# Side-chain edits in a minibinder for a Bacteroidota response regulator

The starting design is a 63-residue minibinder that lays two helices against a response regulator transcription factor from Bacteroidota. The structures and binding effects described here all come from computation, and none has been measured in a laboratory.

The target sequence, which may be one domain of the protein, is: MSYSILIVDDHKVTALGYQSILENNDFNLEFEFNICTSLQEAYKLISNSSNPKHFDIIFLDRSMPVYEEKNIKSGEELIPLIRKQSELSKTVILTSLTEKFSIYDVMHKNRPDAMMIKSEIDDENLILCVQTILDNKSYQSPLVREALKEEINTKGHFDTVDRQIITLLSKGFRNASIAEQLSLSASAVEKRKSKIKDYLNVKGNDEEIILESRRLGYI

The starting binder is: VDDDDDDDDDREQREIELEIELQINAEEFKDQIRRAGGGDRKELRRDFRRFAHRFLREFNELQ

Computed backbone of the complex, before any changes:
């Protein structure tokens, strides 16, 4: 029995590399591949209702040029469309992210069947990922798993807004700009920063929040 | 005119070269696997996926 795989990646060599690894597995898994090199091409292929094509697995590279007509900004933003058009399809996010907050937010928002950090992919774990999700289990590469474990350890201390505040601080934004971007009052931002400092056990300025957050791998 | 474009052109040229190398080597591996006897096919498939992994690592480092 042959499984159908769609690979969405703006670099064809990357898609061909994944295809070459998966085609040469030792587990007698047989695959058919389709490659889309743009979000527009993928959107049109997935949403084609006149000749719908079923994919058992869809690999979504995150960093891709925007499909401006549909305002699709990244590969994982195709997941709602996939679930509407092909709810049995397994979704895999591939990403170069290395910051735990970013990894957690992508995983939590999209809830894919698998997420892999591209620097952690090798021939063995890519095949394992596919086997795992075809067995209706979830797969996360090591850094993704670590980011999810860290969220469990910090549960109740950081919510989404707290993570956004830390991220914006690391980019050099001041409280007024942070408050404006997050639709918060300046006093709400200050209260959240105070709680962040208490949790991180830092007593100084915003730079100490940034340094400790980087030491922990959050940013 | 400045040399700033040289780094981007060199990286783009290297990316094109890697794509061509992967395609050529993939076709060669497919030919070898097609011609091979049963036992040799498993080893050639392992060699092919290991080659593909090393190529992916090099390409990812260009990004």
């Amino acid at each position: 029995m042959s499984y159908s795989i769609l690979i969405v990646d703006d670099h064809k060599v990357t898609a061909l590399g994944y295809q070459s690894i998966l085609e040469n597995n030792d587990f007698n898994l047989e695959f058919e591949f389709n490659i889309c090199t743009s979000l527009q091409e993928a959107y049109k292929l997935i949403s084609n209702s006149s000749n719908p094509k079923h994919f058992d697995i869809i690999f979504l590279d995150r960093s891709m040029p925007v499909y401006e007509e549909k305002n699709i900004k990244s590969g994982e933003e195709l997941i709602p469309l996939i679930r509407k058009q092909s709810e049995l399809s397994k979704t895999v996010i591939l990403t170069s992210l290395t910051e735990k907050f970013s990894i957690y937010d992508v995983m939590h928002k999209n809830r894919p069947d698998a997420m892999m950090i591209k620097s952690e992919i090798d021939d063995e774990n890519l095949i394992l990922c596919v086997q795992t999700i075809l067995d209706n289990k979830s797969y996360q590469s090591p850094l993704v798993r670590e980011a999810l474990k860290e969220e469990i350890n910090t549960k109740g201390h950081f919510d989404t807004v707290d993570r956004q505040i830390i991220t914006l601080l690391s980019k050099g934004f001041r409280n007024a700009s942070i408050a404006e971007q997050l639709s918060l009052s300046a006093s709400a931002v200050e209260k959240r920063k105070s709680k962040i400092k208490d949790y991180l056990n830092v007593k100084g300025n915003d730079e100490e929040i940034i340094l400790e957050s980087r030491r922990l791998g959050y940013i | 005119v400045d040399d700033d474009d040289d780094d981007d052109d060199d990286r783009e040229q290297r990316e094109i070269e890697l794509e061509i190398e992967l395609q050529i080597n993939a076709e060669e591996f497919k030919d070898q696997i097609r011609r091979a006897g049963g036992g040799d096919r498993k080893e050639l498939r392992r060699d092919f996926r290991r080659f593909a992994h090393r190529f992916l690592r090099e390409f990812n480092e260009l990004q």

The binder's second helix makes most of the contacts. Its F48, L56 and F59 lie along a target helix that runs from about K12 to I21, while its K42, R45, R49, R50 and H53 meet the target's loops at N24 to D26 and I121 to D123. At the end of the chain, Q63 hydrogen-bonds to target H11. The first helix contributes E19 and L22, which rest against the target's V13 and L16. Each trial makes an edit to the best design so far, called the template, and is judged against it.

## Trial 1: R50Q

I would call R50Q neutral for predicted binding to the target. In the second helix, R50 forms a salt bridge with the target's D123, whereas the uncharged glutamine only grazes that aspartate. The ion pair seems dispensable, perhaps because the binder's R49 also pairs with D123. The template keeps R50.

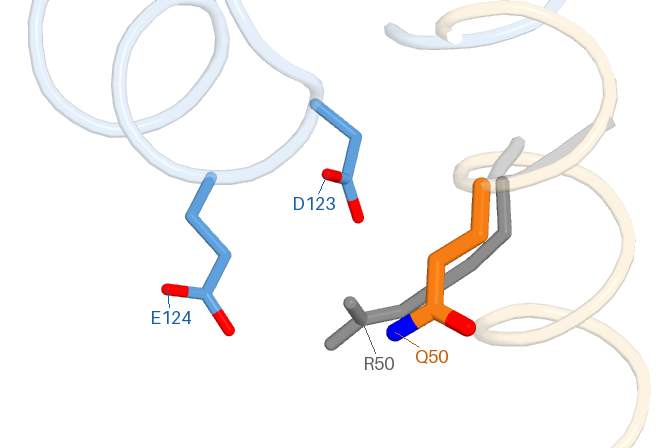
R50Q is shown near target D123 and E124, with the old side chain in gray, the new one in orange and the target's residues in blue. Only one of the repeated predictions is pictured each time, with dashes for its possible hydrogen bonds; the description keeps to bonds found in a majority of the models.

## Trial 2: N60R

In the presence of N60R, predicted binding appears enhanced. Near the end of the second helix, N60 scarcely reaches the target's K118, but the longer arginine donates a hydrogen bond to its backbone. A backbone carbonyl can accept such a bond even when the residue's own side chain is positively charged.

Elsewhere, the binder's E19 gains contact with target K12 and its R49 with I127, while F29 takes the place of F48 against target N24. The benefit may come from the new bond, from these adjustments or from both. N60R enters the template.

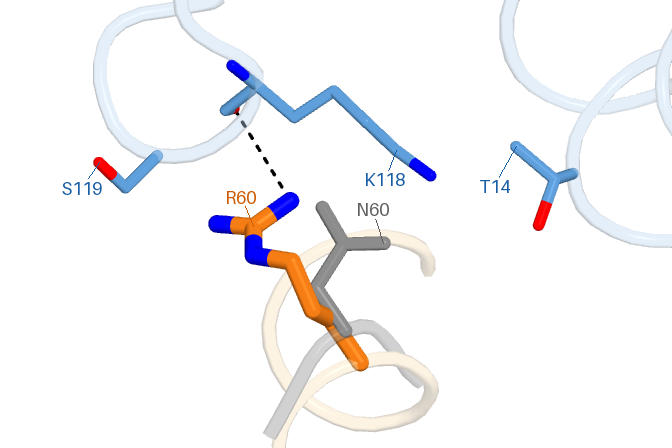
N60R is shown with target T14, K118 and S119.

## Trial 3: K42R

For K42R, the predicted binding outlook is likely neutral. K42, early in the second helix, rests against the target's D26. Arginine preserves the charge but only brushes that residue. The binder's R50 picks up salt bridges to target D123 and E124, with no net benefit, and the template retains K42.

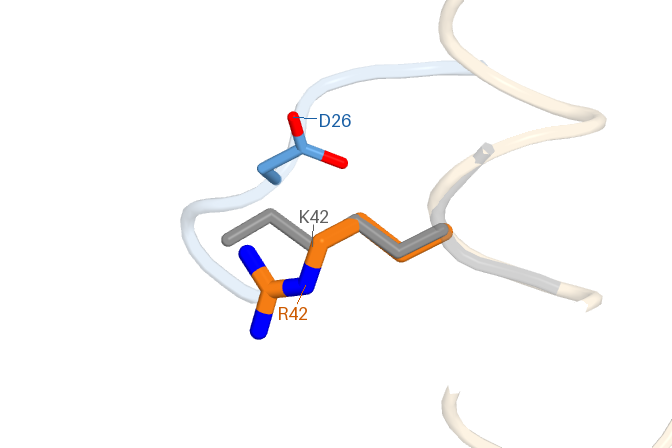
K42R is shown beside target D26.

## Trial 4: H53V

Introducing H53V gives a predicted improvement in binding. H53, in the middle of the second helix, hydrogen-bonds to the backbone of the target's I121 and touches D122. Valine gives up that bond and settles against target I21, D122 and D123.

Nearby, the binder's R49 exchanges its salt bridge with D123 for a hydrogen bond to that residue's backbone, and F48 replaces F29 at target N24. A plausible reading is that a compact nonpolar group beside I21 is worth more than the histidine's polar bond. H53V is carried forward.

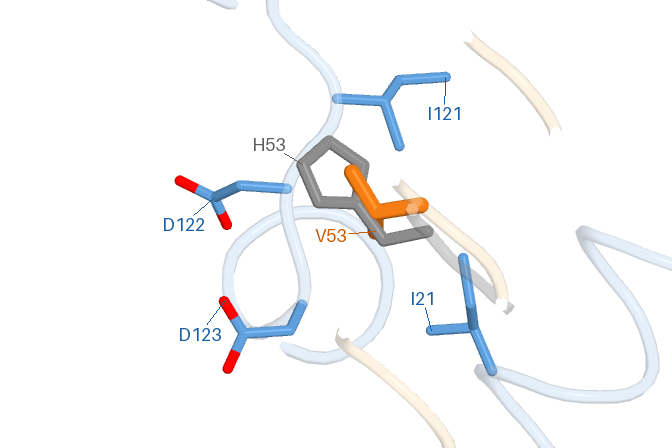
H53V is shown among target I21, I121, D122 and D123.

## Trial 5: A52V

I would count A52V a winner for predicted binding. A52, also in the second helix, touches the target's I21, and valine keeps that contact while extending to G17. Glycine has no side chain and leaves a hollow on a helix surface, which valine's extra methyl groups probably help to fill.

The binder's E15 now touches target H11, and F29 returns to N24. The gain comes despite the loss of a salt bridge from binder E19 to target K12, and of contacts from V53 to target D123 and L56 to T14. A52V joins N60R and H53V in the template.

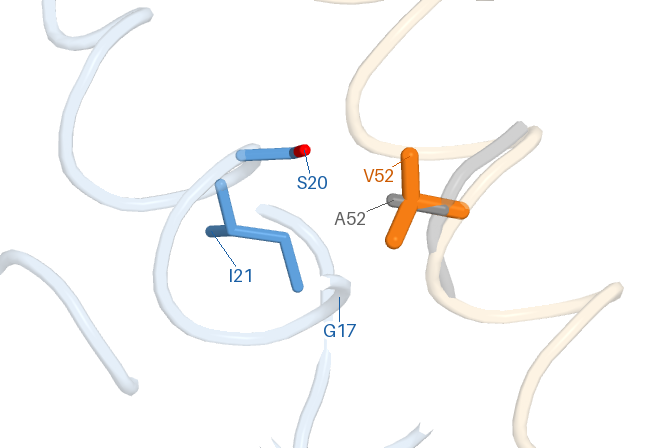
A52V is shown against target G17, S20 and I21.

## Trial 6: L56Y

With L56Y present, predicted binding appears greatly diminished. One helical turn beyond V52, L56 lies over the target's G17 and Y18. Tyrosine leaves G17, touches target T14, Y18 and K118, and hydrogen-bonds to Y18. The binder also loses the contacts of E15 with target H11 and the bond from R49 to the D123 backbone, although R49 regains its salt bridge there.

The likely explanation is shape: leucine can nestle against the glycine, whereas a long, rigid ring may have to lie elsewhere and disturb the fit. The added hydrogen bond does not compensate, and L56 stays.

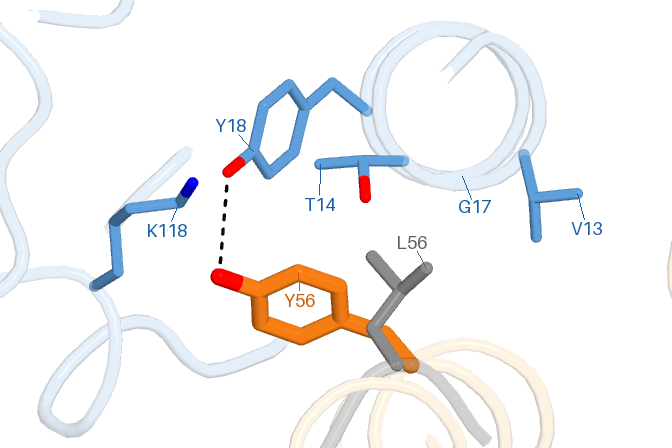
L56Y is shown with target V13, T14, G17, Y18 and K118.

## Trial 7: E19I

The computed outlook for E19I is essentially unchanged binding. From the first helix, E19 lies against the target's K12, V13 and L16, and isoleucine touches the same residues. A nonpolar side chain might be expected to suit V13 and L16, but glutamate's methylene groups may already serve that purpose. The template keeps E19.

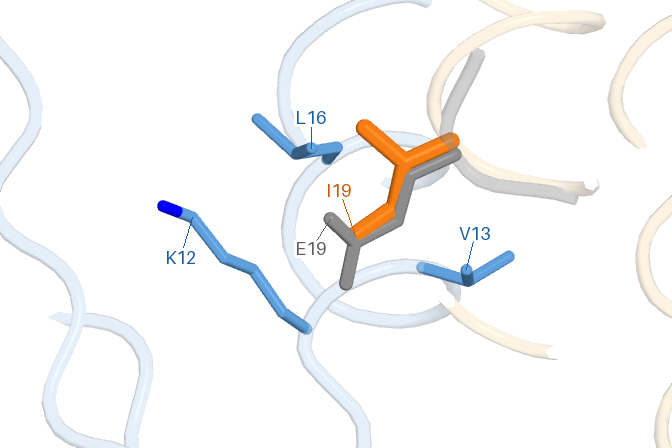
E19I is shown beside target K12, V13 and L16.

## Trial 8: L22S

Introducing L22S produces no real shift in predicted binding. L22, in the first helix, meets the target's L16, while the small, polar serine makes no lasting contact. The binder's E15 also leaves target H11, and Q63 hydrogen-bonds to it instead. The leucine pair looks like a useful hydrophobic contact, yet it appears to contribute little. The edit is not adopted.

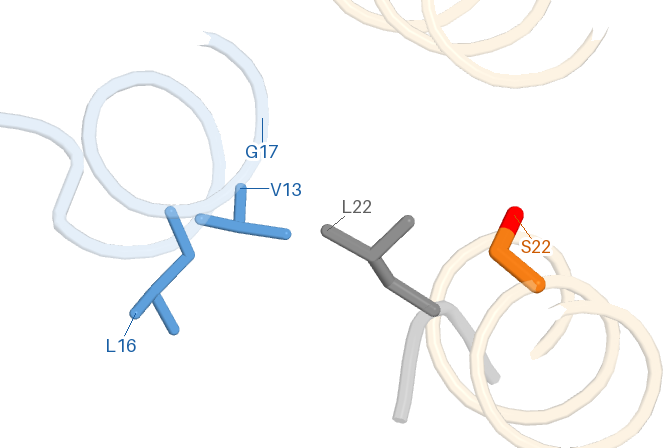
L22S is shown near target V13, L16 and G17.

## Trial 9: R49G

I would call R49G a loser for predicted binding. From the second helix, R49 spans both of the target loops beside it. It lies against I21, N24, D123 and I127, hydrogen-bonds to the backbones of N24 and D123, and forms a salt bridge with D26. Glycine retains only a glancing contact with D123, and the binder's K42 and R50 lose their close fit against target D26 and D123.

Arginine seems suited to this site because its long stem covers nonpolar surface while its charged tip reaches oxygen atoms. Glycine also tends to destabilize helices, which may add to the cost. R49 remains in the template.

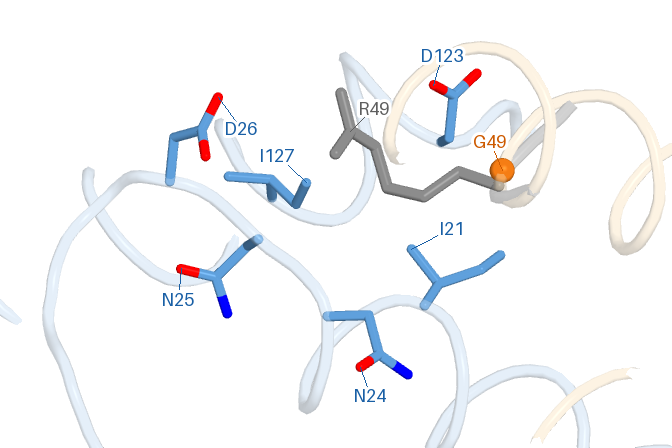
R49G is shown with target I21, N24, N25, D26, D123 and I127.

## Trial 10: E19L

In the presence of E19L, predicted binding appears unaffected. Of the glutamate's target neighbours, K12, V13 and L16, leucine keeps only V13. The binder's E15 and L22 also disengage from target H11 and L16. Together with E19I, this suggests that the position needs no negative charge and gains nothing from being more hydrophobic. The template is unchanged.

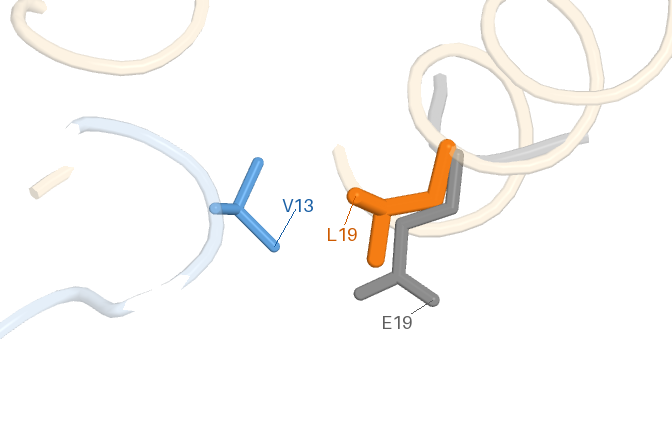
E19L is shown beside target V13, with the old binder laid onto the new pose.

## Trial 11: R60P

For R60P, the modelled binding outlook is likely neutral. Proline loses the arginine's contact with target K118, including the backbone hydrogen bond, and the binder's F59 leaves target H11 and V13. In exchange, the binder's R57 hydrogen-bonds to the backbones of target S119 and I121, and L62 reaches H11.

Proline usually disrupts a helix, but this close to the terminus the chain may be free to rearrange. The earlier gain from N60R therefore need not imply a strict requirement for arginine at 60, since R57 may provide a substitute hold on the same stretch of target. The template keeps R60.

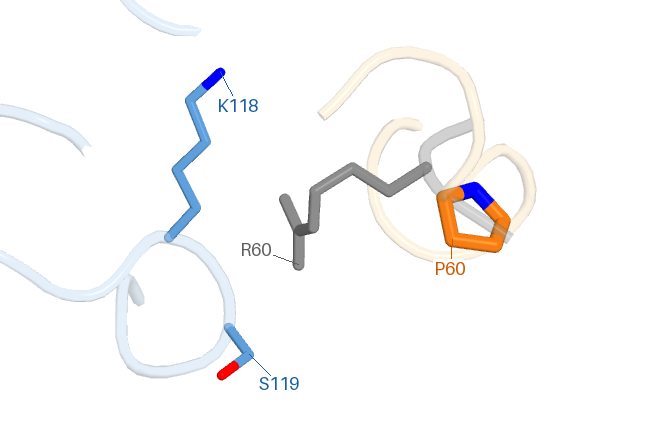
R60P is shown near target K118 and S119.

## Trial 12: R46K

Introducing R46K leaves predicted binding about where it was. R46, in the second helix, makes only marginal contact with the target's D123, while lysine forms a salt bridge with E124. An ion pair at the rim of an interface competes with water, which may be why this one brings no benefit. R46 is retained.

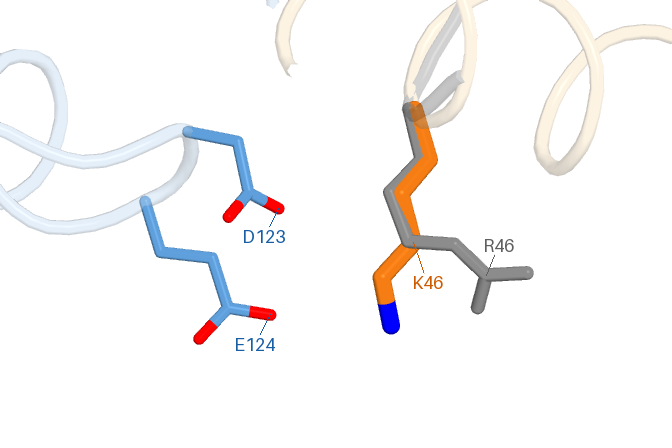
R46K is shown with target D123 and E124.

## Trial 13: K42R

I would judge K42R, now made in a template containing V52 and V53, neutral for predicted binding. This time the arginine keeps the lysine's contact with target D26 and adds a salt bridge to it. The outcome matches that of trial 3, possibly because the binder's R49 already pairs with D26. K42 again stays.

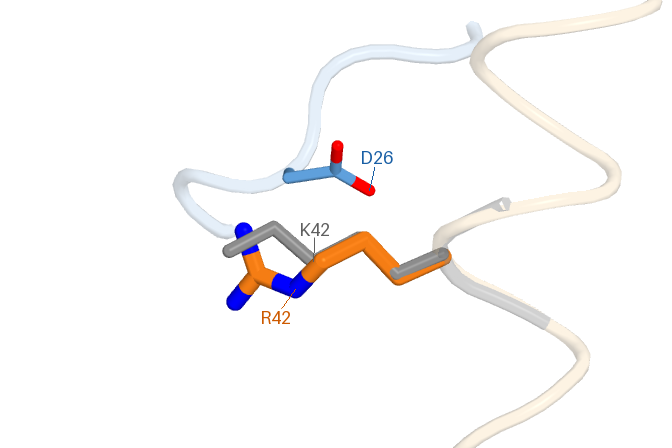
K42R is shown beside target D26.

## Trial 14: E15R

With E15R present, computed binding appears unaffected. In the first helix, E15 touches and hydrogen-bonds to the target's H11, whereas arginine finds no stable partner. The binder's Q63 bonds to H11 instead, while E19, L22 and F48 lose contact with target K12, L16 and S20, respectively. Tolerance of a charge reversal suggests that E15 is peripheral. The edit is not carried forward.

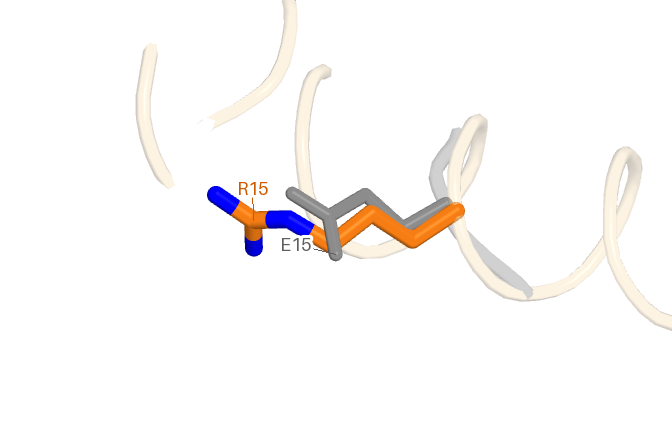
E15R is shown with the old binder laid onto the new pose and no target residue close enough to be drawn.

## Trial 15: E15L

The predicted outlook for E15L is little change in binding. Leucine also loses the bond to target H11 and stays clear of the target, and the binder's E19, L22 and F48 shed the same contacts as with E15R. Here Q63 gains no replacement bond, which strengthens the inference that hydrogen bonding to H11 is optional. The template keeps E15.

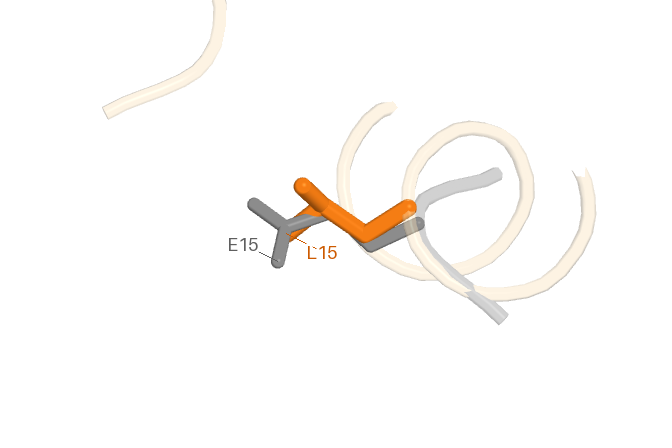
E15L is shown with the old binder laid onto the new pose and no target residue near enough to appear.

## The resulting design

The best design overall carries A52V+H53V+N60R. It is predicted to bind far better than the starting design, and its interface is modelled with confidence.

Its sequence is: VDDDDDDDDDREQREIELEIELQINAEEFKDQIRRAGGGDRKELRRDFRRFVVRFLREFRELQ

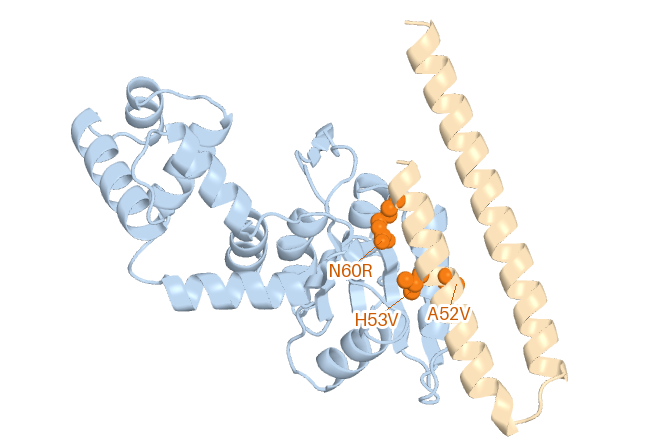
The whole final complex is shown with the target in pale blue, the binder in pale orange and the side chains that differ from the start as orange spheres.

## What the target wants from a binder

The predictions favor an interface carried by the binder's second helix, with aliphatic side chains fitted around the target's G17, Y18 and I21. Valine is preferred to alanine at binder position 52 and to histidine at 53, and leucine is strongly preferred to tyrosine at 56. Position 49 favors an arginine that links the target's N24 and D26 with D123 and I127. At 60, arginine improves on asparagine and reaches the backbone of target K118, although R57 may be able to substitute. The binder's F48, F55 and F59 flank this core, but their importance is untested.

The changes to avoid are a bulky aromatic ring at 56 and removal of the side chain at 49. The edits tried at 15, 19 and 22 in the first helix, and the salt bridges made or broken at 42, 46 and 50, have little predicted effect. For this target, the predictions favor a close fit at the centre over additional polar contacts at the edge.